Mutating a nanobody against RNA polymerase III subunit rpc9

The target was DNA-directed RNA polymerase III subunit rpc9 from Dictyosteliaceae.

Target sequence: MKIIKKDKEEIITNFEVLQLLKHKRRIEEQVLLNEFVNNVIRYLETTPASKQTIESVKECKKSVTKLADTSGCKILTGEMLQILNIAPSSEVEVHLVIEDCEDRIDAKEVLKEIKNSLGEEAVIRDEDNL

Starting nanobody, numbered sequentially rather than by an antibody scheme: EVQLVESGGGLVQPGGSLRLSCAASGRTFGITIGGWYRQAPGKGRELVAGINRKGKVLGYADSVKGRFTISRDNAKNTLYLQMNSLRPEDTAVYYCAFKDRSLYGGGYGGMNYWGQGTLVTVSS

All structures and binding outcomes here were computed, and none was measured.

Step 1 put glutamate in place of the binder's Lys56, aspartate in place of Leu58 and tyrosine in place of Arg101. The lysine had formed a salt bridge with target Glu102, the leucine had rested on target His95, and the arginine had grazed target Glu99. These mutations left the nanobody a far weaker predicted binder. No reliable pose emerged. Two new acids near Glu102 may have been repelled, but no single mutation could be blamed.

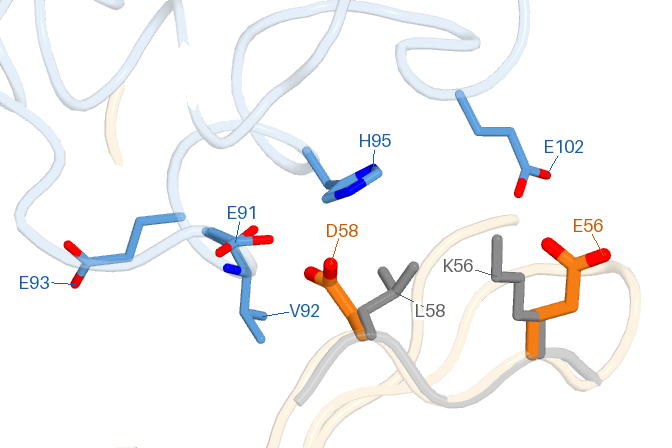
Glu56 and Asp58 overlaid on the earlier pose near target His95 and Glu102, with old side chains gray, new ones orange and target residues blue. Throughout, dashed lines are the polar contacts of just the one model drawn; the description keeps to bonds found in a majority of the models.

Step 2 tried tyrosine in place of Leu58 and arginine in place of Tyr104, which had touched target His95 and Gly78 respectively. With both present, the binder was predicted to fall far short of the starting design. It could not be placed confidently, so contacts offered no explanation.

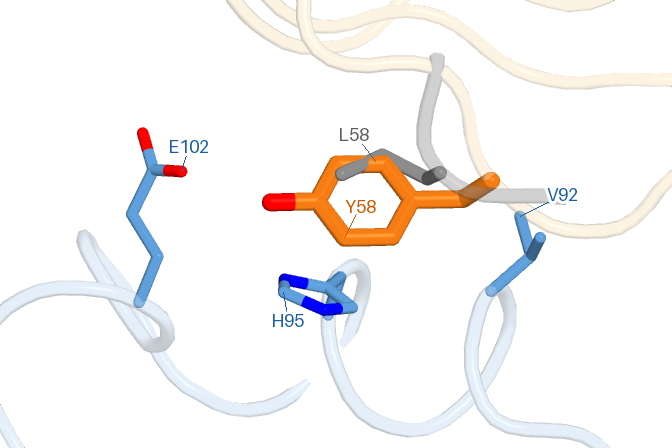
Tyrosine in place of Leu58, overlaid on the earlier pose near target Val92, His95 and Glu102.

Step 3 put phenylalanine in place of Gly59, a CDR2 residue just brushing target Val92. The prediction flagged this as probably looser than the starting design. The pose was again uncertain; perhaps the ring lacked room, or the backbone needed glycine's flexibility.

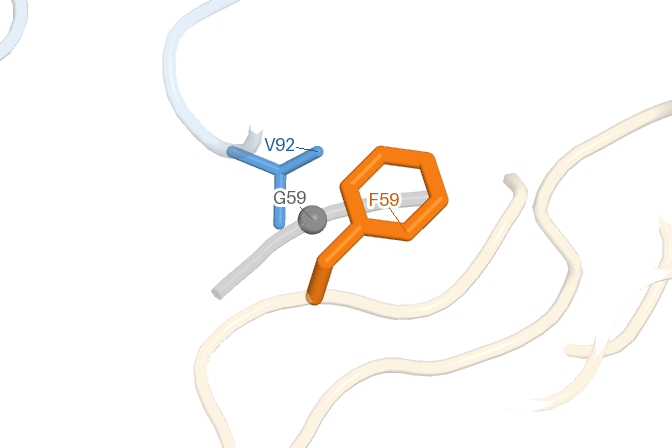
Phenylalanine in place of Gly59, beside target Val92.

Step 4 tried phenylalanine in place of Met111, which lay in CDR3 against target Leu96. This made the nanobody a stronger predicted binder and was kept. The ring still met Leu96, and binder Tyr37 gained a hydrogen bond to target Glu93. A rigid ring plausibly covered this hydrophobic spot on the helix better than flexible methionine.

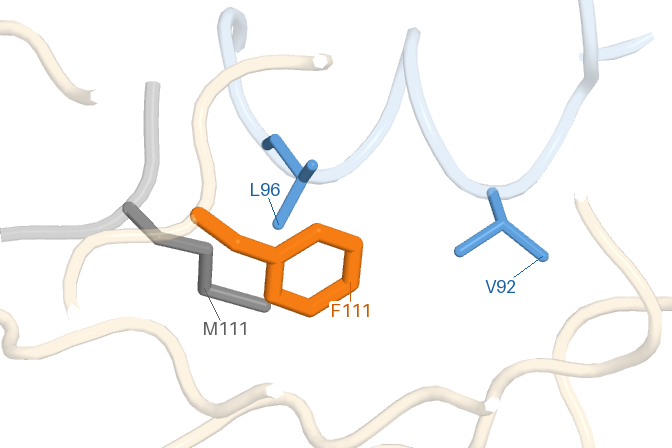
Phenylalanine in place of Met111, with target Val92 and Leu96.

Step 5 put tyrosine in place of Gly50 in CDR2 and isoleucine in place of Gly105 in CDR3. The glycines had only skimmed target Val92 and Gln82 respectively. With the pair installed, the modelled binder outperformed the best design so far, and both were carried forward. In a shifted pose, Tyr50 lay against target Val92 and His95, and Ile105 against target Ile86, Leu96 and Val97. Binder Asn52 and Leu58 settled against target Glu102, and binder Arg101 formed a salt bridge with target Glu99, although Tyr37 lost its hydrogen bond. Burying more nonpolar surface probably helped.

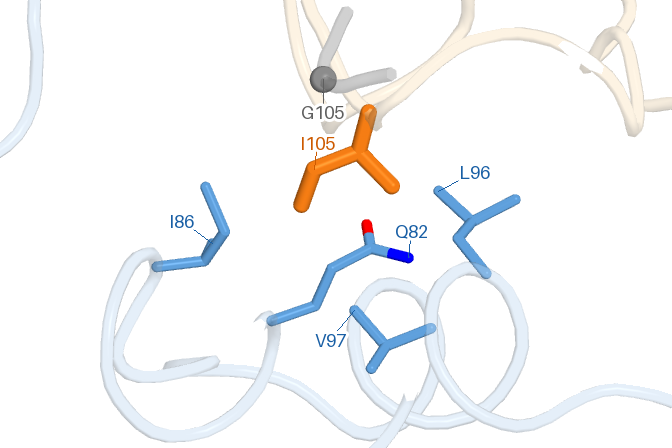
Isoleucine in place of Gly105 near target Gln82, Ile86, Leu96 and Val97, with the old binder overlaid on the new pose.

Step 6 combined proline in place of Tyr104, valine in place of Ile105 and leucine in place of Gly107. The tyrosine had by then been leaning on target Gln82, the isoleucine had covered target Ile86, Leu96 and Val97, and the glycine had lacked a steady partner. The trio gave a stronger predicted binder and was retained. Val105 kept those hydrophobic contacts and added a backbone hydrogen bond to Gln82, which Pro104 hardly reached, while Leu107 made no consistent contact. The smaller valine and stiffer proline may have seated the loop better.

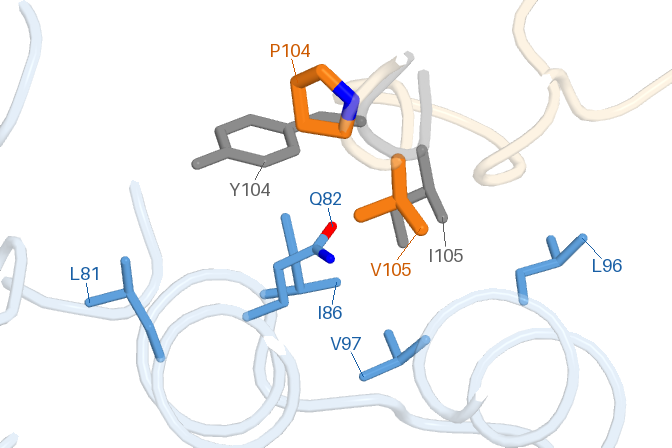
Valine in place of Ile105 and proline in place of Tyr104, near target Gln82, Ile86, Leu96 and Val97.

Step 7 put leucine in place of Phe111, whose ring had spanned target Val92 and Leu96. It came back as probably far looser than the best design so far, going by the prediction. Leucine reached only Leu96, and new contacts from binder Lys54 and Tyr108 to target Asp103 and Asp126 did not compensate. As with methionine, hydrophobicity without the ring's breadth seemed insufficient.

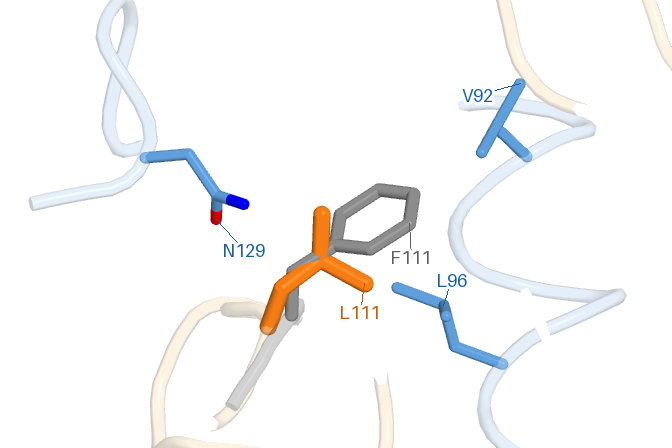
Leucine in place of Phe111, with target Val92 and Leu96.

Step 8 tried leucine in place of Val105, which had held target Gln82 and the adjoining hydrophobic patch, and glycine in place of Leu107, still without a steady partner. The pair left predicted binding much weaker. Leu105 retained the patch and reached target Glu93 but lost the backbone hydrogen bond, while Gly107 grazed target Asp126. The longer side chain at 105 may have pushed the backbone away.

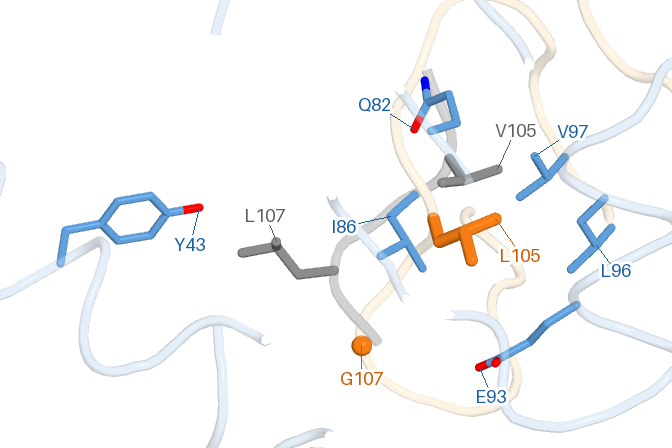
Leucine in place of Val105 and glycine in place of Leu107, with target Gln82, Ile86, Glu93, Leu96 and Val97.

Step 9 put glycine in place of Tyr50, which had covered target Val92 and His95, and phenylalanine in place of Lys99, which had lain against target Leu96. With these mutations, the modelled binder underperformed the best design so far. Phe99 still met Leu96, but Gly50 scarcely reached Val92. The pose moved, and despite gains elsewhere, binder Val105 lost its hydrogen bond and its contact with Leu96. The tyrosine may have been bracing the binder's orientation.

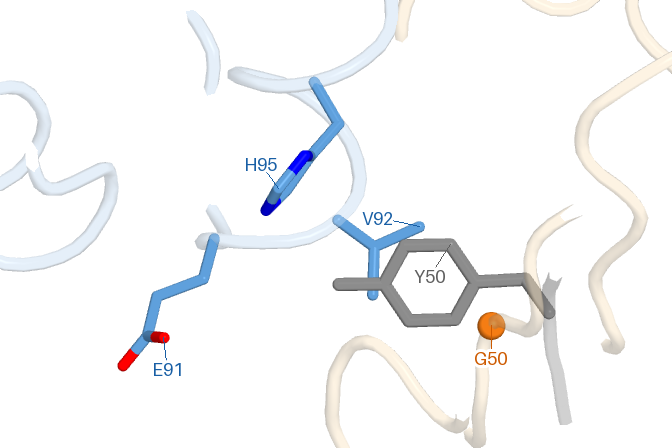
Glycine in place of Tyr50, with target Glu91, Val92 and His95.

Step 10 tried alanine in place of Gly106, a CDR3 residue with no consistent target contact. This was flagged as probably tighter in the computation and joined the best design so far. Alanine only brushed target Ile86, too little to explain the gain, though it may have restrained a flexible loop.

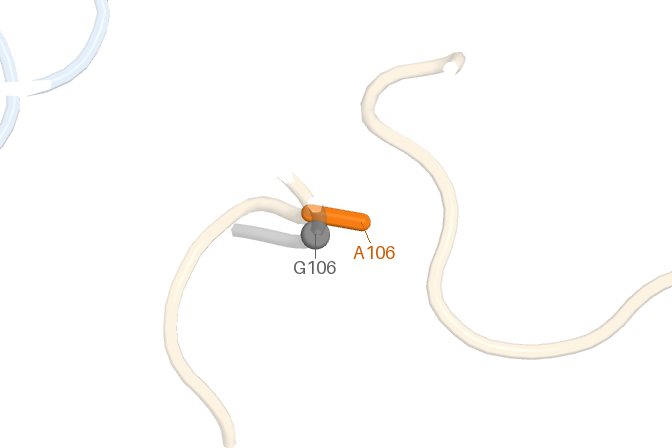
Alanine in place of Gly106, with no target residue near enough to draw.

Step 11 put phenylalanine in place of Tyr108, which had rested against Arg125 in a target loop. That left an about equally good predicted binder, so tyrosine stayed. Phenylalanine kept the same contact, suggesting that the hydroxyl contributed little.

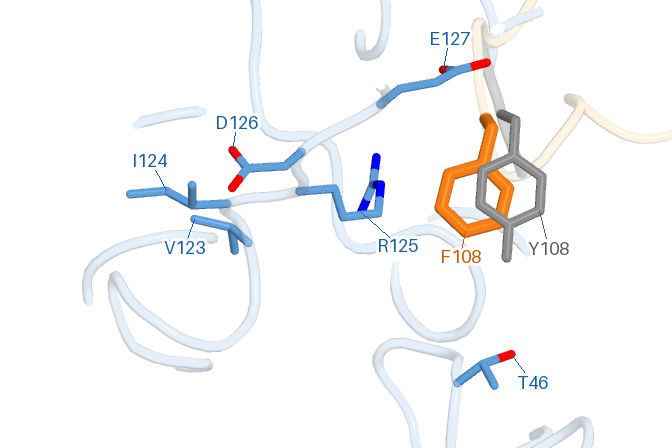
Phenylalanine in place of Tyr108, near target Thr46 and Arg125.

Step 12 tried glycine in place of Leu107, which in the Ala106 design had nestled against target Thr47 and Pro48. With glycine there, the binder was predicted to trail the best design so far. Gly107 merely skimmed target Arg125, and binder Val105 lost its packing against target Gln82. The leucine had apparently become a second anchor for the loop.

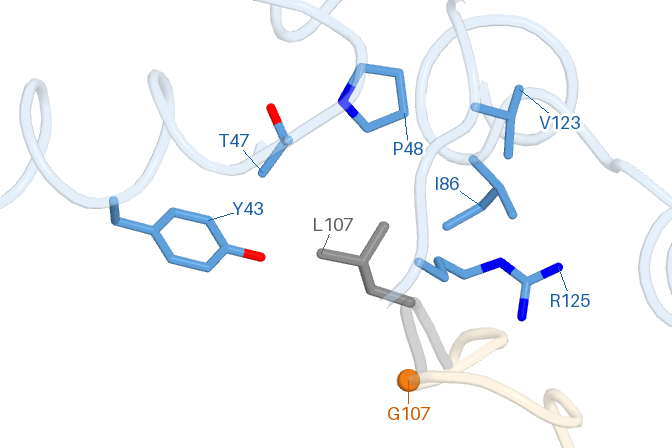
Glycine in place of Leu107, with target Thr47, Pro48 and Arg125.

Step 13 paired glycine in place of Tyr50, the cover for target Val92 and His95, with proline in place of Tyr108, the partner of target Arg125. The prediction marked this as probably looser than the best design so far. Proline kept the Arg125 contact, but glycine hardly met Val92. The pose shifted, adding some contacts while breaking the binder's Arg101 salt bridge and Val105 hydrogen bond. The resemblance to step 9 pointed to the missing Tyr50, though neither step isolated it.

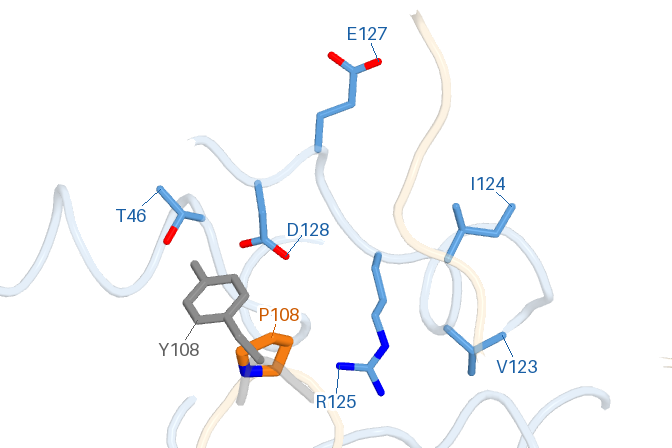
Proline in place of Tyr108, near target Thr46 and Arg125.

Step 14 put leucine in place of Val105 alone. The valine had touched target Gln82, Ile86, Leu96 and Val97, with its backbone bonded to Gln82. This left the nanobody a far weaker predicted binder. Only the Ile86 contact survived. Together with step 8, that suggested a site suited to a compact side chain branched close to the backbone.

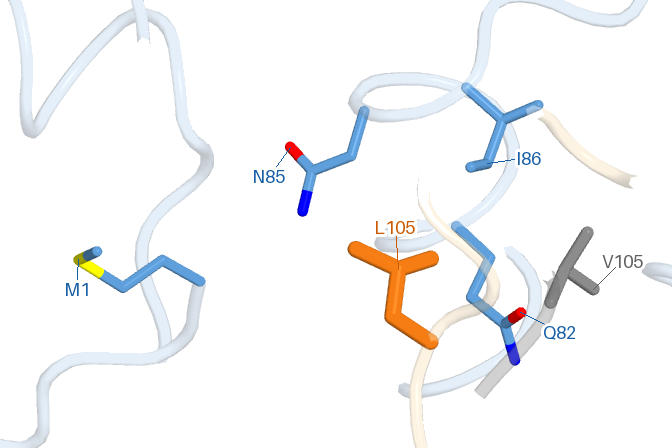
Leucine in place of Val105 near target Gln82, Asn85 and Ile86, with the old binder overlaid on the new pose.

Step 15 tried histidine in place of Tyr108, the ring lying against target Arg125. With histidine there, the modelled binder roughly matched the best design so far, and tyrosine was retained. Histidine met target Asn129 instead, so this position seemed able to change partners at little cost.

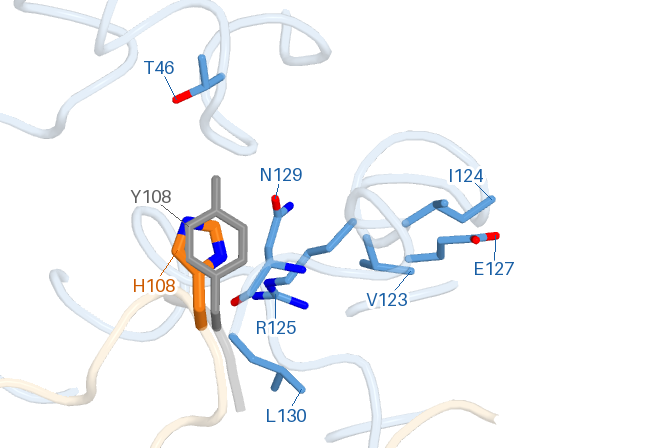
Histidine in place of Tyr108, near target Arg125 and Asn129.

The best design overall came from step 10 and carried Tyr50, Pro104, Val105, Ala106, Leu107 and Phe111. It was predicted to bind far better than the starting nanobody, with a confidently modelled interface.

Its sequence: EVQLVESGGGLVQPGGSLRLSCAASGRTFGITIGGWYRQAPGKGRELVAYINRKGKVLGYADSVKGRFTISRDNAKNTLYLQMNSLRPEDTAVYYCAFKDRSLPVALYGGFNYWGQGTLVTVSS

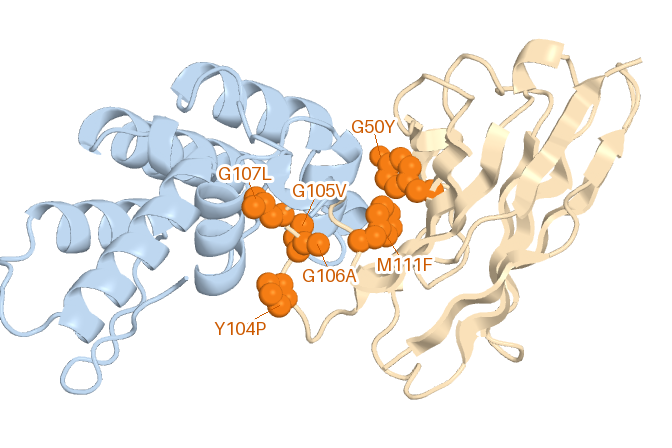
The final complex, with the target pale blue, the binder pale orange and side chains that differ from the start as orange spheres.

Overall, the predictions favored a binder that covered target Ile86, Val92, His95, Leu96 and Val97 with well-fitted, largely nonpolar side chains. That meant aromatic rings at binder positions 50 and 111, supported by Ile33, Leu47, Leu58 and Lys99, and a compact valine at 105 with its backbone bonded to target Gln82. They also favored alanine at 106 and leucine at 107, the latter reaching target Thr47 and Pro48. At the acidic edge, binder Asn52 and Arg101 paired with target Glu102 and Glu99, while binder position 108 accepted any of the aromatic rings tried.

The predictions argued against leucine at binder positions 105 or 111, phenylalanine at 59 and glycine at 107. Glycine at 50, acids at 56 and 58, and tyrosine at 58 with arginine at 104 also looked worth avoiding, though that evidence came only from combined mutations.